User: How does this starting minibinder sit on its target, the transcription antitermination protein NusB from Alphaproteobacteria?

Target: MSDPSQEAASDRRARLRRSARLSAVQALYQMETSGSGAKAVVKEFRDHRFGYEDEPGDYVETDEDFFENLVTGIVSIQADVDKRISGVLKEGWKLSRLDATVRAILRAGGYELIARKDVPPAVVINEYVDVAHAFFEGTEPGFVNATLDALAKQVRDA

Starting design: MGIFSFLSGDKAKRMERRVERIIKNLSEEEKKEAYELIRRLAKKKIEKGSDEIINVVAHYATPKPKNEKYQRQFEKYLKRLLK

Folding the sequences together gives this model.
């Protein structure tokens, strides 16, 4: 916290985890649209999606273990995550009718709120709102924020 | 249709349904590009396999963040695959 070297390492860890969250959202989207399983998609990402050692300028440095943990964790409790997200959506709204990228963001953020109590809810929400901003220019980040905030109130005693 | 003619009938049908599902929300121009991509990969079929073709099409169709680094990564992935 006070040591510049320690702060730089902490910032890098946060950046690598942010990249992992973004990639997990892409992996979830791909699993849904392609019908491929988590193991196959995680392998494809680790083998091909983060860049290549001989092309370092285009390499997207990522916490790959955290990425894999997110994808497999989300899948392992997806029914509970979906149920809880659906419970905080406005009456008449269905998770299945949302944009597929928005659904993937909510699943990943919802998973972390439910299963990763070691991360404060405000941090989780901010990270997934940032992910939404990476994909969308419209109302989607605000919707993600509101939905995950409502979910956090249900699953975290803030 | 017939883009998976190198596969058995049932497997070809399954792959065609997967492709249609993956590209469903793409623009007509993007769908044309996806089918061109499949044709190029099918020409190298002994090296790629049908599941890898699905992975590449899914990668093409998966939304990419606005950062141009991610877009360039797909292009490099494709070049490596088609070598």
């Amino acid at each position: 916290m006070s040591d510049p070297s320690q702060e730089a390492a902490s910032d890098r860890r946060a950046r690598l985890r942010r990249s992992a969250r973004l990639s997990a959202v892409q992996a979830l989207y791909q699993m849904e649209t392609s019908g491929s399983g988590a193991k196959a998609v995680v392998k494809e990402f680790r083998d091909h999606r983060f860049g290549y050692e001989d092309e370092p300028g285009d390499y997207v440095e990522t916490d790959e273990d955290f990425f894999e943990n997110l994808v497999t964790g989300i899948v392992s409790i997806q029914a509970d995550v979906d149920k809880r997200i659906s419970g905080v959506l406005k009456e008449g709204w269905k998770l299945s009718r949302l944009d597929a990228t928005v659904r993937a963001i909510l699943r990943a953020g919802g998973y972390e709120l439910i299963a990763r109590k070691d991360v404060p809810p405000a941090v989780v929400i901010n990270e997934y709102v940032d992910v939404a901003h990476a994909f969308f220019e419209g109302t989607e980040p605000g919707f993600v924020n509101a939905t995950l905030d409502a979910l956090a109130k249900q699953v975290r005693d803030a | 249709m017939g883009i998976f003619s190198f596969l058995s009938g049932d497997k070809a049908k399954r792959m065609e349904r997967r492709v249609e599902r993956i590209i469903k929300n793409l623009s007509e121009e993007e769908k044309k590009e996806a089918y061109e991509l499949i044709r190029r990969l099918a020409k190298k079929k002994i090296e790629k396999g049908s599941d890898e073709i699905i992975n590449v099409v899914a990668h093409y169709a998966t939304p990419k963040p606005k950062n141009e680094k991610y877009q360039r990564q797909f292009e490099k992935y494709l070049k490596r695959l088609l070598k």

Advisor: The binder's first and third helices meet NusB around Gln30, Ser34 and Arg49. A binder loop, including Pro63 and Pro65, lies across the target's Leu22, Tyr29 and Phe135, and the fourth helix presents basic side chains to NusB's Asp54, Glu55 and Asp58. All structures and binding effects here are model predictions, not experimental findings.

User: What does P63E do?

Advisor: The binder's Pro63 rests against NusB's Tyr29 and Phe135, and its backbone hydrogen-bonds to Gln26. The substitution is predicted to diminish binding sharply, leaving no reliable pose. A flexible, charged glutamate probably suits this aromatic surface poorly and cannot stiffen the loop as proline does.

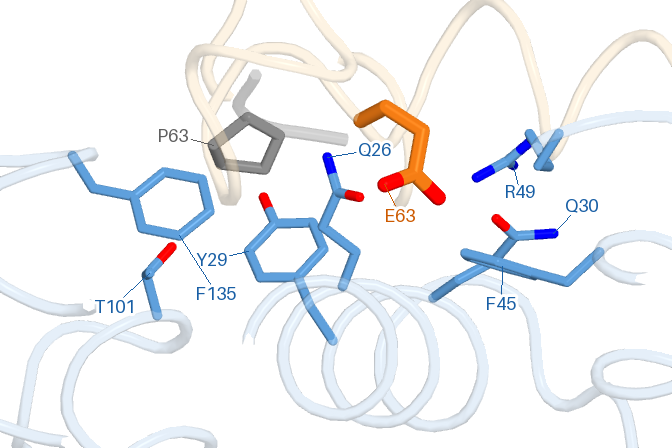
P63E overlaid on the parent pose near NusB's Gln26, Tyr29 and Phe135, with the old side chain gray, the new orange and target residues blue. In every panel, a dashed line is a polar contact in that particular model; a bond that most other predictions lack is treated as absent in the text.

User: And R80N, in the fourth helix?

Advisor: Arg80 lies against the target's Tyr52 and forms salt bridges with Asp54 and Glu55. Predicted binding is essentially unchanged. Asparagine only grazes Tyr52, so those salt bridges appear dispensable.

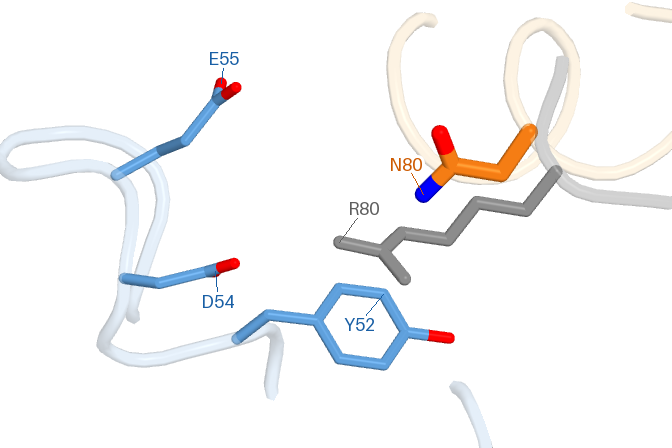
R80N beside NusB's Tyr52, Asp54 and Glu55.

User: What about P63Y with K66R?

Advisor: Along with Pro63's aromatic contacts, this involves loop residue Lys66, which hydrogen-bonds to the backbone of NusB's His133 and Ala134 and pairs with Glu137. The variant comes out far behind in the prediction, with no dependable placement. Losing proline again is a plausible cause, but the arginine may contribute.

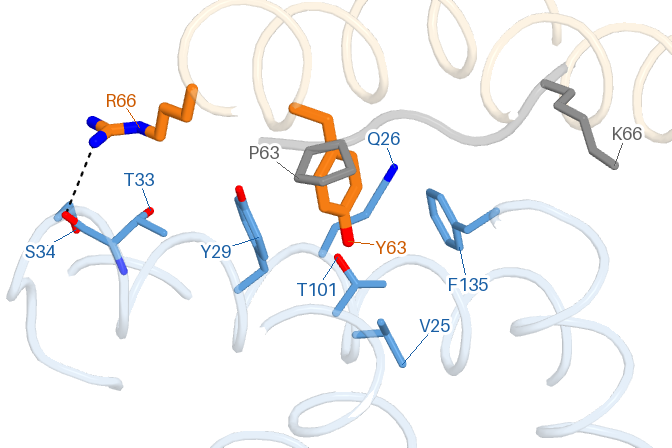
The P63Y, K66R variant near NusB's Gln26, Tyr29 and Phe135.

User: How does I22K with Q73V fare?

Advisor: Ile22, in the first helix, touches the target's Thr33 and Ser34. Gln73, in the fourth, hydrogen-bonds to the backbone of NusB's Phe50 and Asp58. The predicted effect is strongly negative, and the pose becomes uncertain. Lysine adds charge at a packing contact and valine cannot make side-chain hydrogen bonds, so either could be responsible.

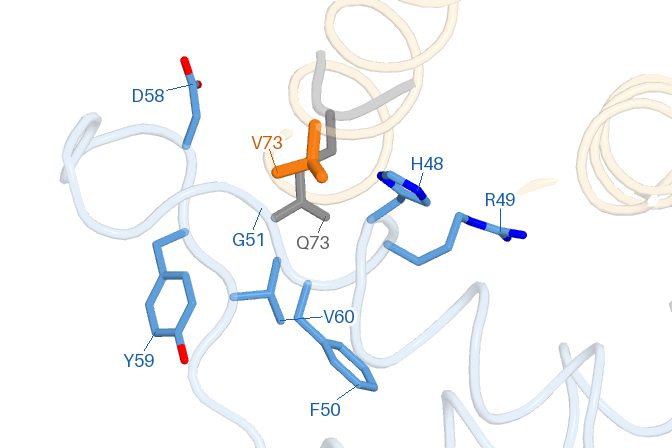
Q73V near NusB's Phe50, Asp58 and Val60.

User: What happens with H59E and K64D?

Advisor: His59, in the third helix, leans on and hydrogen-bonds to NusB's Arg49, while loop residue Lys64 just brushes Gln26 and Phe135. This is a much poorer predicted binder, without a trustworthy pose. Glutamate might pair with Arg49, but NusB's Glu44 is also close, and added acidity may be unwelcome. The substitutions' effects cannot be separated.

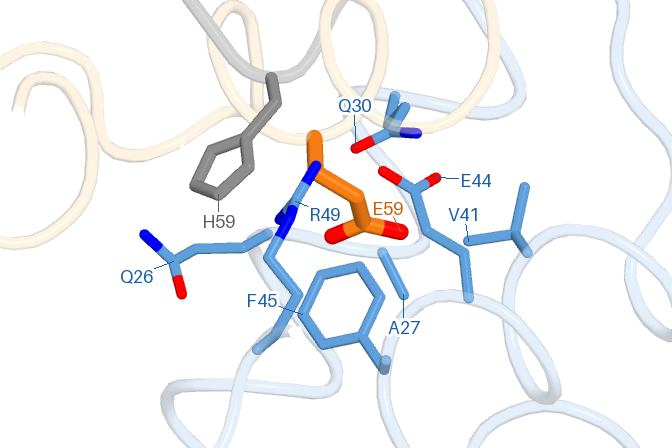
H59E overlaid on the parent pose among NusB's Gln30, Glu44 and Arg49.

User: And I22L with L81K?

Advisor: The binder's Ile22 sits on NusB's Thr33 and Ser34, while Leu81, at the end of the fourth helix, has no lasting target contact. The pair is predicted to boost binding, and this variant becomes the parent sequence. Leucine keeps the same partners, and lysine grazes the target's His48. Elsewhere, the binder's Tyr77 gains a hydrogen bond to NusB's Glu44, while its Arg18 loses those to Ser34 and Ser36. Extra positive charge may suit this acidic region, though neither substitution is isolated.

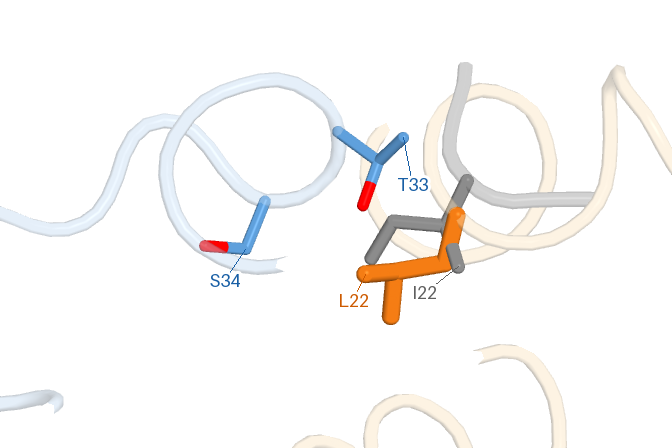
I22L against NusB's Thr33 and Ser34.

User: What does K76R do to that parent sequence?

Advisor: Lys76, in the fourth helix, contacts the target's Glu55 and Asp58, forming a salt bridge with Glu55. The variant comes out behind in the prediction. Arginine pairs with both acids, yet binder contacts with NusB's Tyr29 and Gly57 are lost elsewhere. The local contacts do not explain the decline.

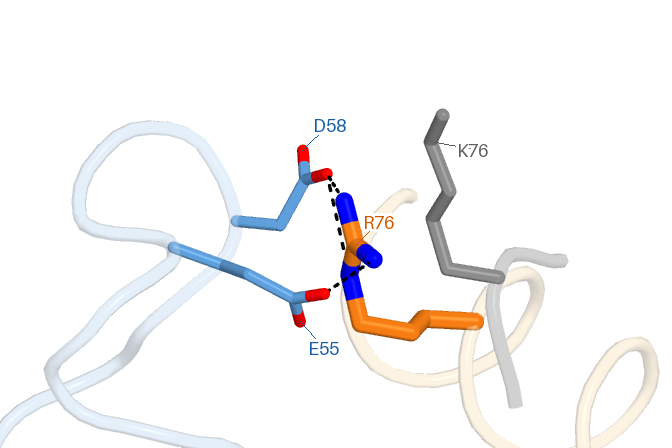
K76R with NusB's Glu55 and Asp58.

User: What about L22I with E47D?

Advisor: The binder's Leu22 touches NusB's Thr33 and Ser34, and Glu47 sits in a binder loop with no regular target partner. The predicted effect is positive, so both substitutions enter the parent sequence. The restored isoleucine contacts Ser34, and Asp47 remains unengaged. The binder's Arg18 regains its hydrogen bonds, and its His59 adds one to NusB's Gln30. Isoleucine may seat the first helix better, but an indirect effect of aspartate is possible. The reversion also hints that Lys81 drove the earlier gain.

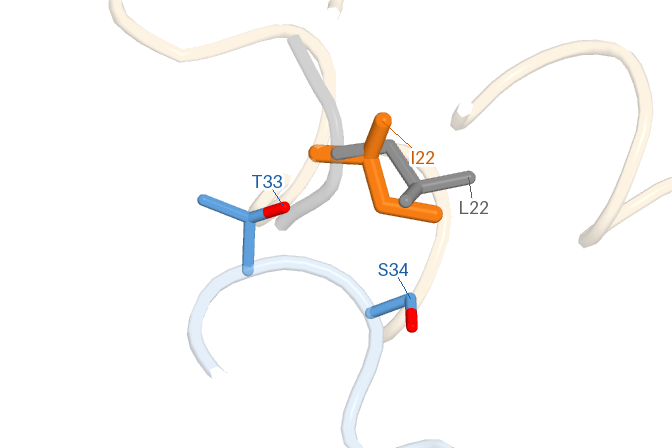
L22I next to NusB's Thr33 and Ser34.

User: How about Y77L with K81N?

Advisor: In this parent sequence, Tyr77 hydrogen-bonds to the target's Glu44 and lies against His48 and Arg49. Lys81 now forms a salt bridge with Glu44 and touches His48. Together the substitutions are predicted to diminish binding greatly, and no convincing pose emerges. Removing both the tyrosine hydroxyl and the positive charge probably weakens the hold around Glu44.

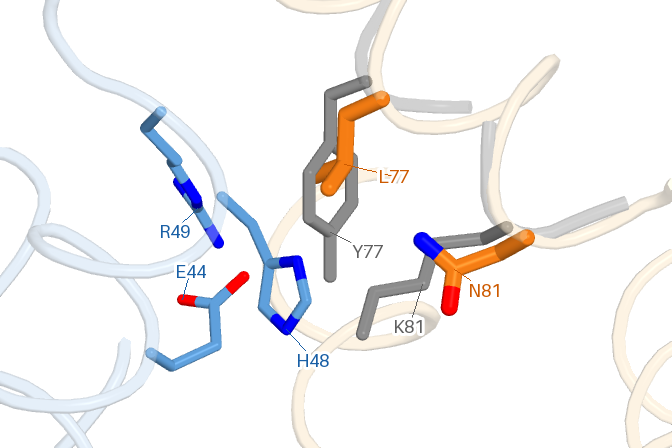
Y77L and K81N near NusB's Glu44, His48 and Arg49.

User: What does reversing a charge with R80E do?

Advisor: Arg80 here touches NusB's Tyr52 and hydrogen-bonds to the backbone of His48. The variant comes out about level in the prediction, and the parent sequence stays. Glutamate makes no sustained target contact. As with asparagine, this suggests that position 80 contributes little.

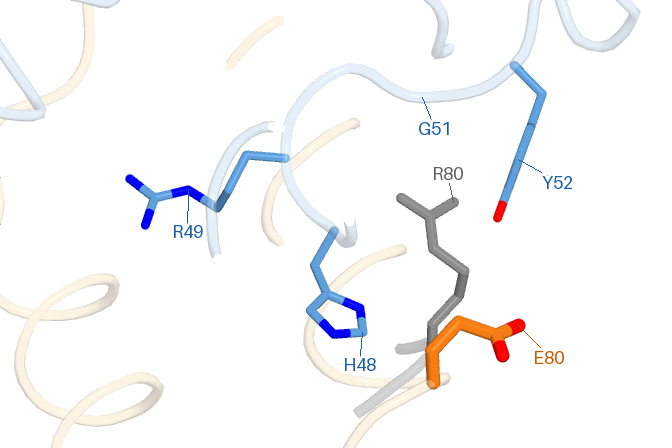
R80E near NusB's His48 and Tyr52.

User: And P65M with Y77S?

Advisor: The binder's Pro65 nestles against the target's Leu22, Ala134 and Phe135, while Tyr77 spans Glu44, His48 and Arg49. The result is a far poorer predicted binder whose position is unresolved. Methionine may loosen the loop, and serine is probably too short to replace tyrosine, but the blame cannot be divided.

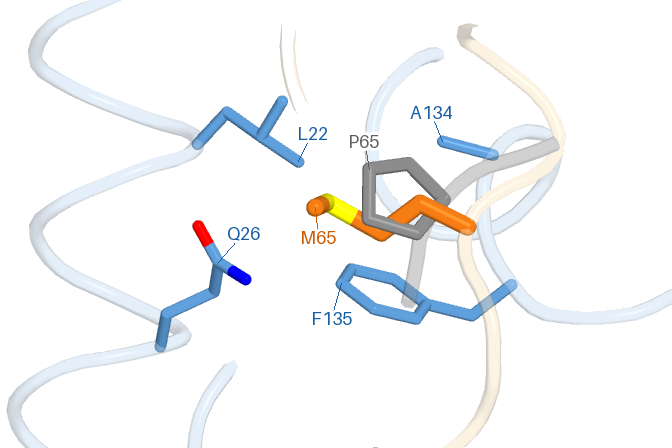
P65M near NusB's Leu22, Ala134 and Phe135.

User: What about K81H?

Advisor: Lys81 pairs with NusB's Glu44 and rests on His48. The predicted effect is roughly neutral, so lysine stays. Histidine keeps the His48 contact without the salt bridge, while the binder's Arg80 picks up the target's Glu55 and Asp58. The Glu44 salt bridge therefore seems replaceable.

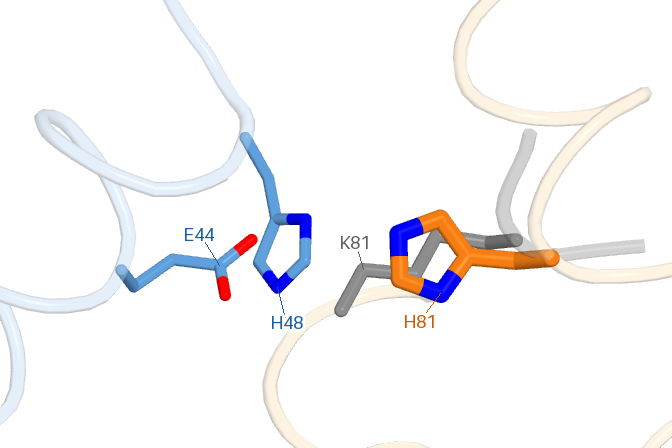
K81H beside NusB's Glu44 and His48.

User: How does A58K with P65G turn out?

Advisor: Ala58, in the third helix, sits against the target's Gln30, and Pro65 covers Leu22, Ala134 and Phe135. This variant falls far behind in the prediction and lacks a credible pose. Lysine could crowd a tight site, while glycine removes both packing surface and loop rigidity. Either might suffice.

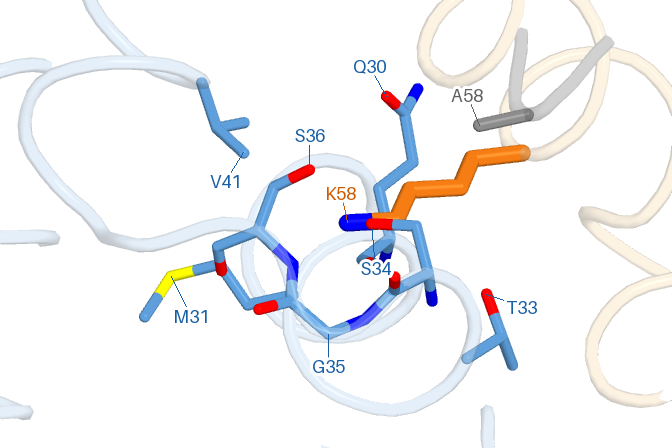
A58K overlaid on the parent pose near NusB's Gln30, Thr33 and Ser34.

User: And Y70L?

Advisor: Tyr70, in the fourth helix, lies on NusB's Leu22 and Val60. The substitution is predicted to diminish binding. Leucine reaches the same residues, but presumably covers this nonpolar patch less fully than an aromatic ring. The binder's His59 also loses contacts, although that happens in neutral variants too.

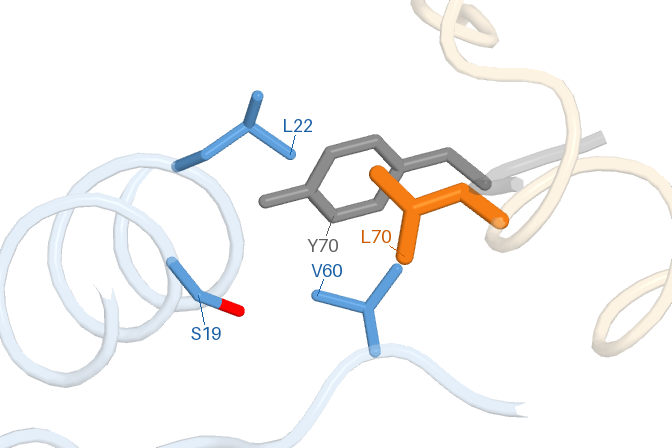
Y70L near NusB's Ser19, Leu22 and Val60.

User: What happens with E52N and K81S?

Advisor: Glu52, in the binder's third helix, has no persistent target contact, whereas Lys81 engages NusB's Glu44 and His48. The variant is a poorer predicted binder. Neither new residue holds on to the target. Since histidine is tolerated at 81, losing the His48 contact may matter more than losing charge, though E52N could also contribute.

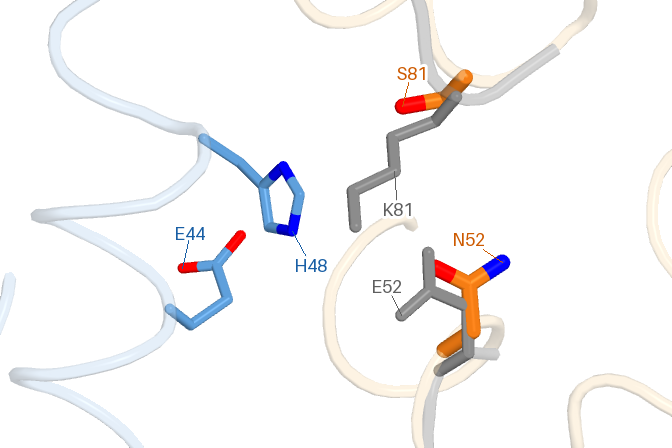
The E52N, K81S variant near NusB's Glu44 and His48.

User: What does K76R do in the current parent sequence?

Advisor: Lys76 now forms salt bridges with both Glu55 and Asp58 of the target. Here the substitution is predicted to boost binding, and it is carried forward. Arginine keeps the Glu55 salt bridge, hydrogen-bonds to the Asp58 backbone and lies against Tyr59, while the binder's Gln73 settles against NusB's Arg49. Arginine's broad guanidinium group may fit the target loop better in this arrangement. The earlier, opposite result came with Leu22 and Glu47 in the binder, so the benefit appears to depend on context.

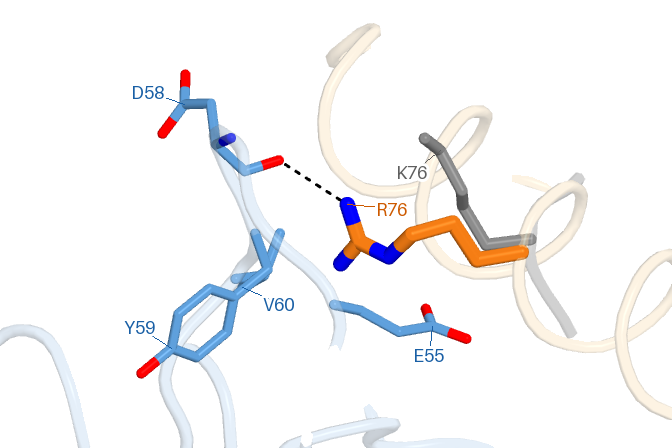
K76R among NusB's Glu55, Asp58 and Tyr59.

User: Which design is best overall, and what does this target want?

Advisor: The best is that last variant, which differs from the start by E47D, K76R and L81K. It is a far better predicted binder, with a confidently modelled interface.

Final design: MGIFSFLSGDKAKRMERRVERIIKNLSEEEKKEAYELIRRLAKKKIDKGSDEIINVVAHYATPKPKNEKYQRQFERYLKRKLK

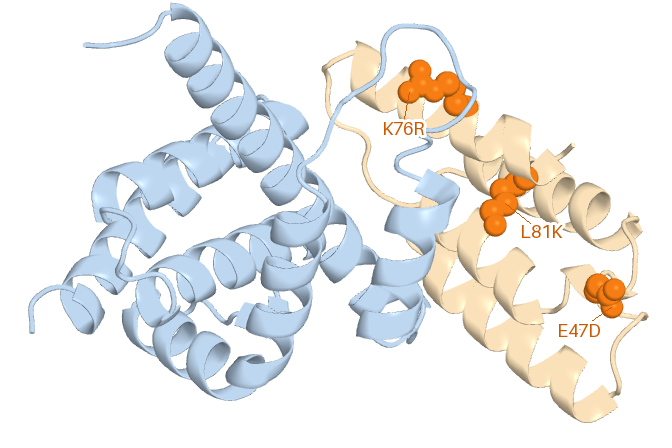
The final complex, with NusB pale blue, the binder pale orange and side chains that differ from the start as orange spheres.

The predictions favor a compact, rigid binder loop over NusB's Leu22, Tyr29 and Phe135. That means Pro63 and probably Pro65, with aromatic Tyr70 alongside, covering the target's Leu22 and Val60. Around NusB's Glu44, His48 and Arg49, they favor Tyr77 and a residue at 81 that reaches His48, such as lysine or histidine. The target's acidic Glu55 to Asp58 stretch suits a basic residue at 76, with arginine preferred only in the later background.

The binder's Ile22, small Ala58, His59, Lys66 and Gln73 are also worth retaining, although the evidence for them, as for Pro65 and Tyr77, comes from paired substitutions. Position 80 is tolerant. The predictions argue against replacing the loop prolines, shrinking the interface tyrosines, or putting charge at closely packed positions, most clearly 63.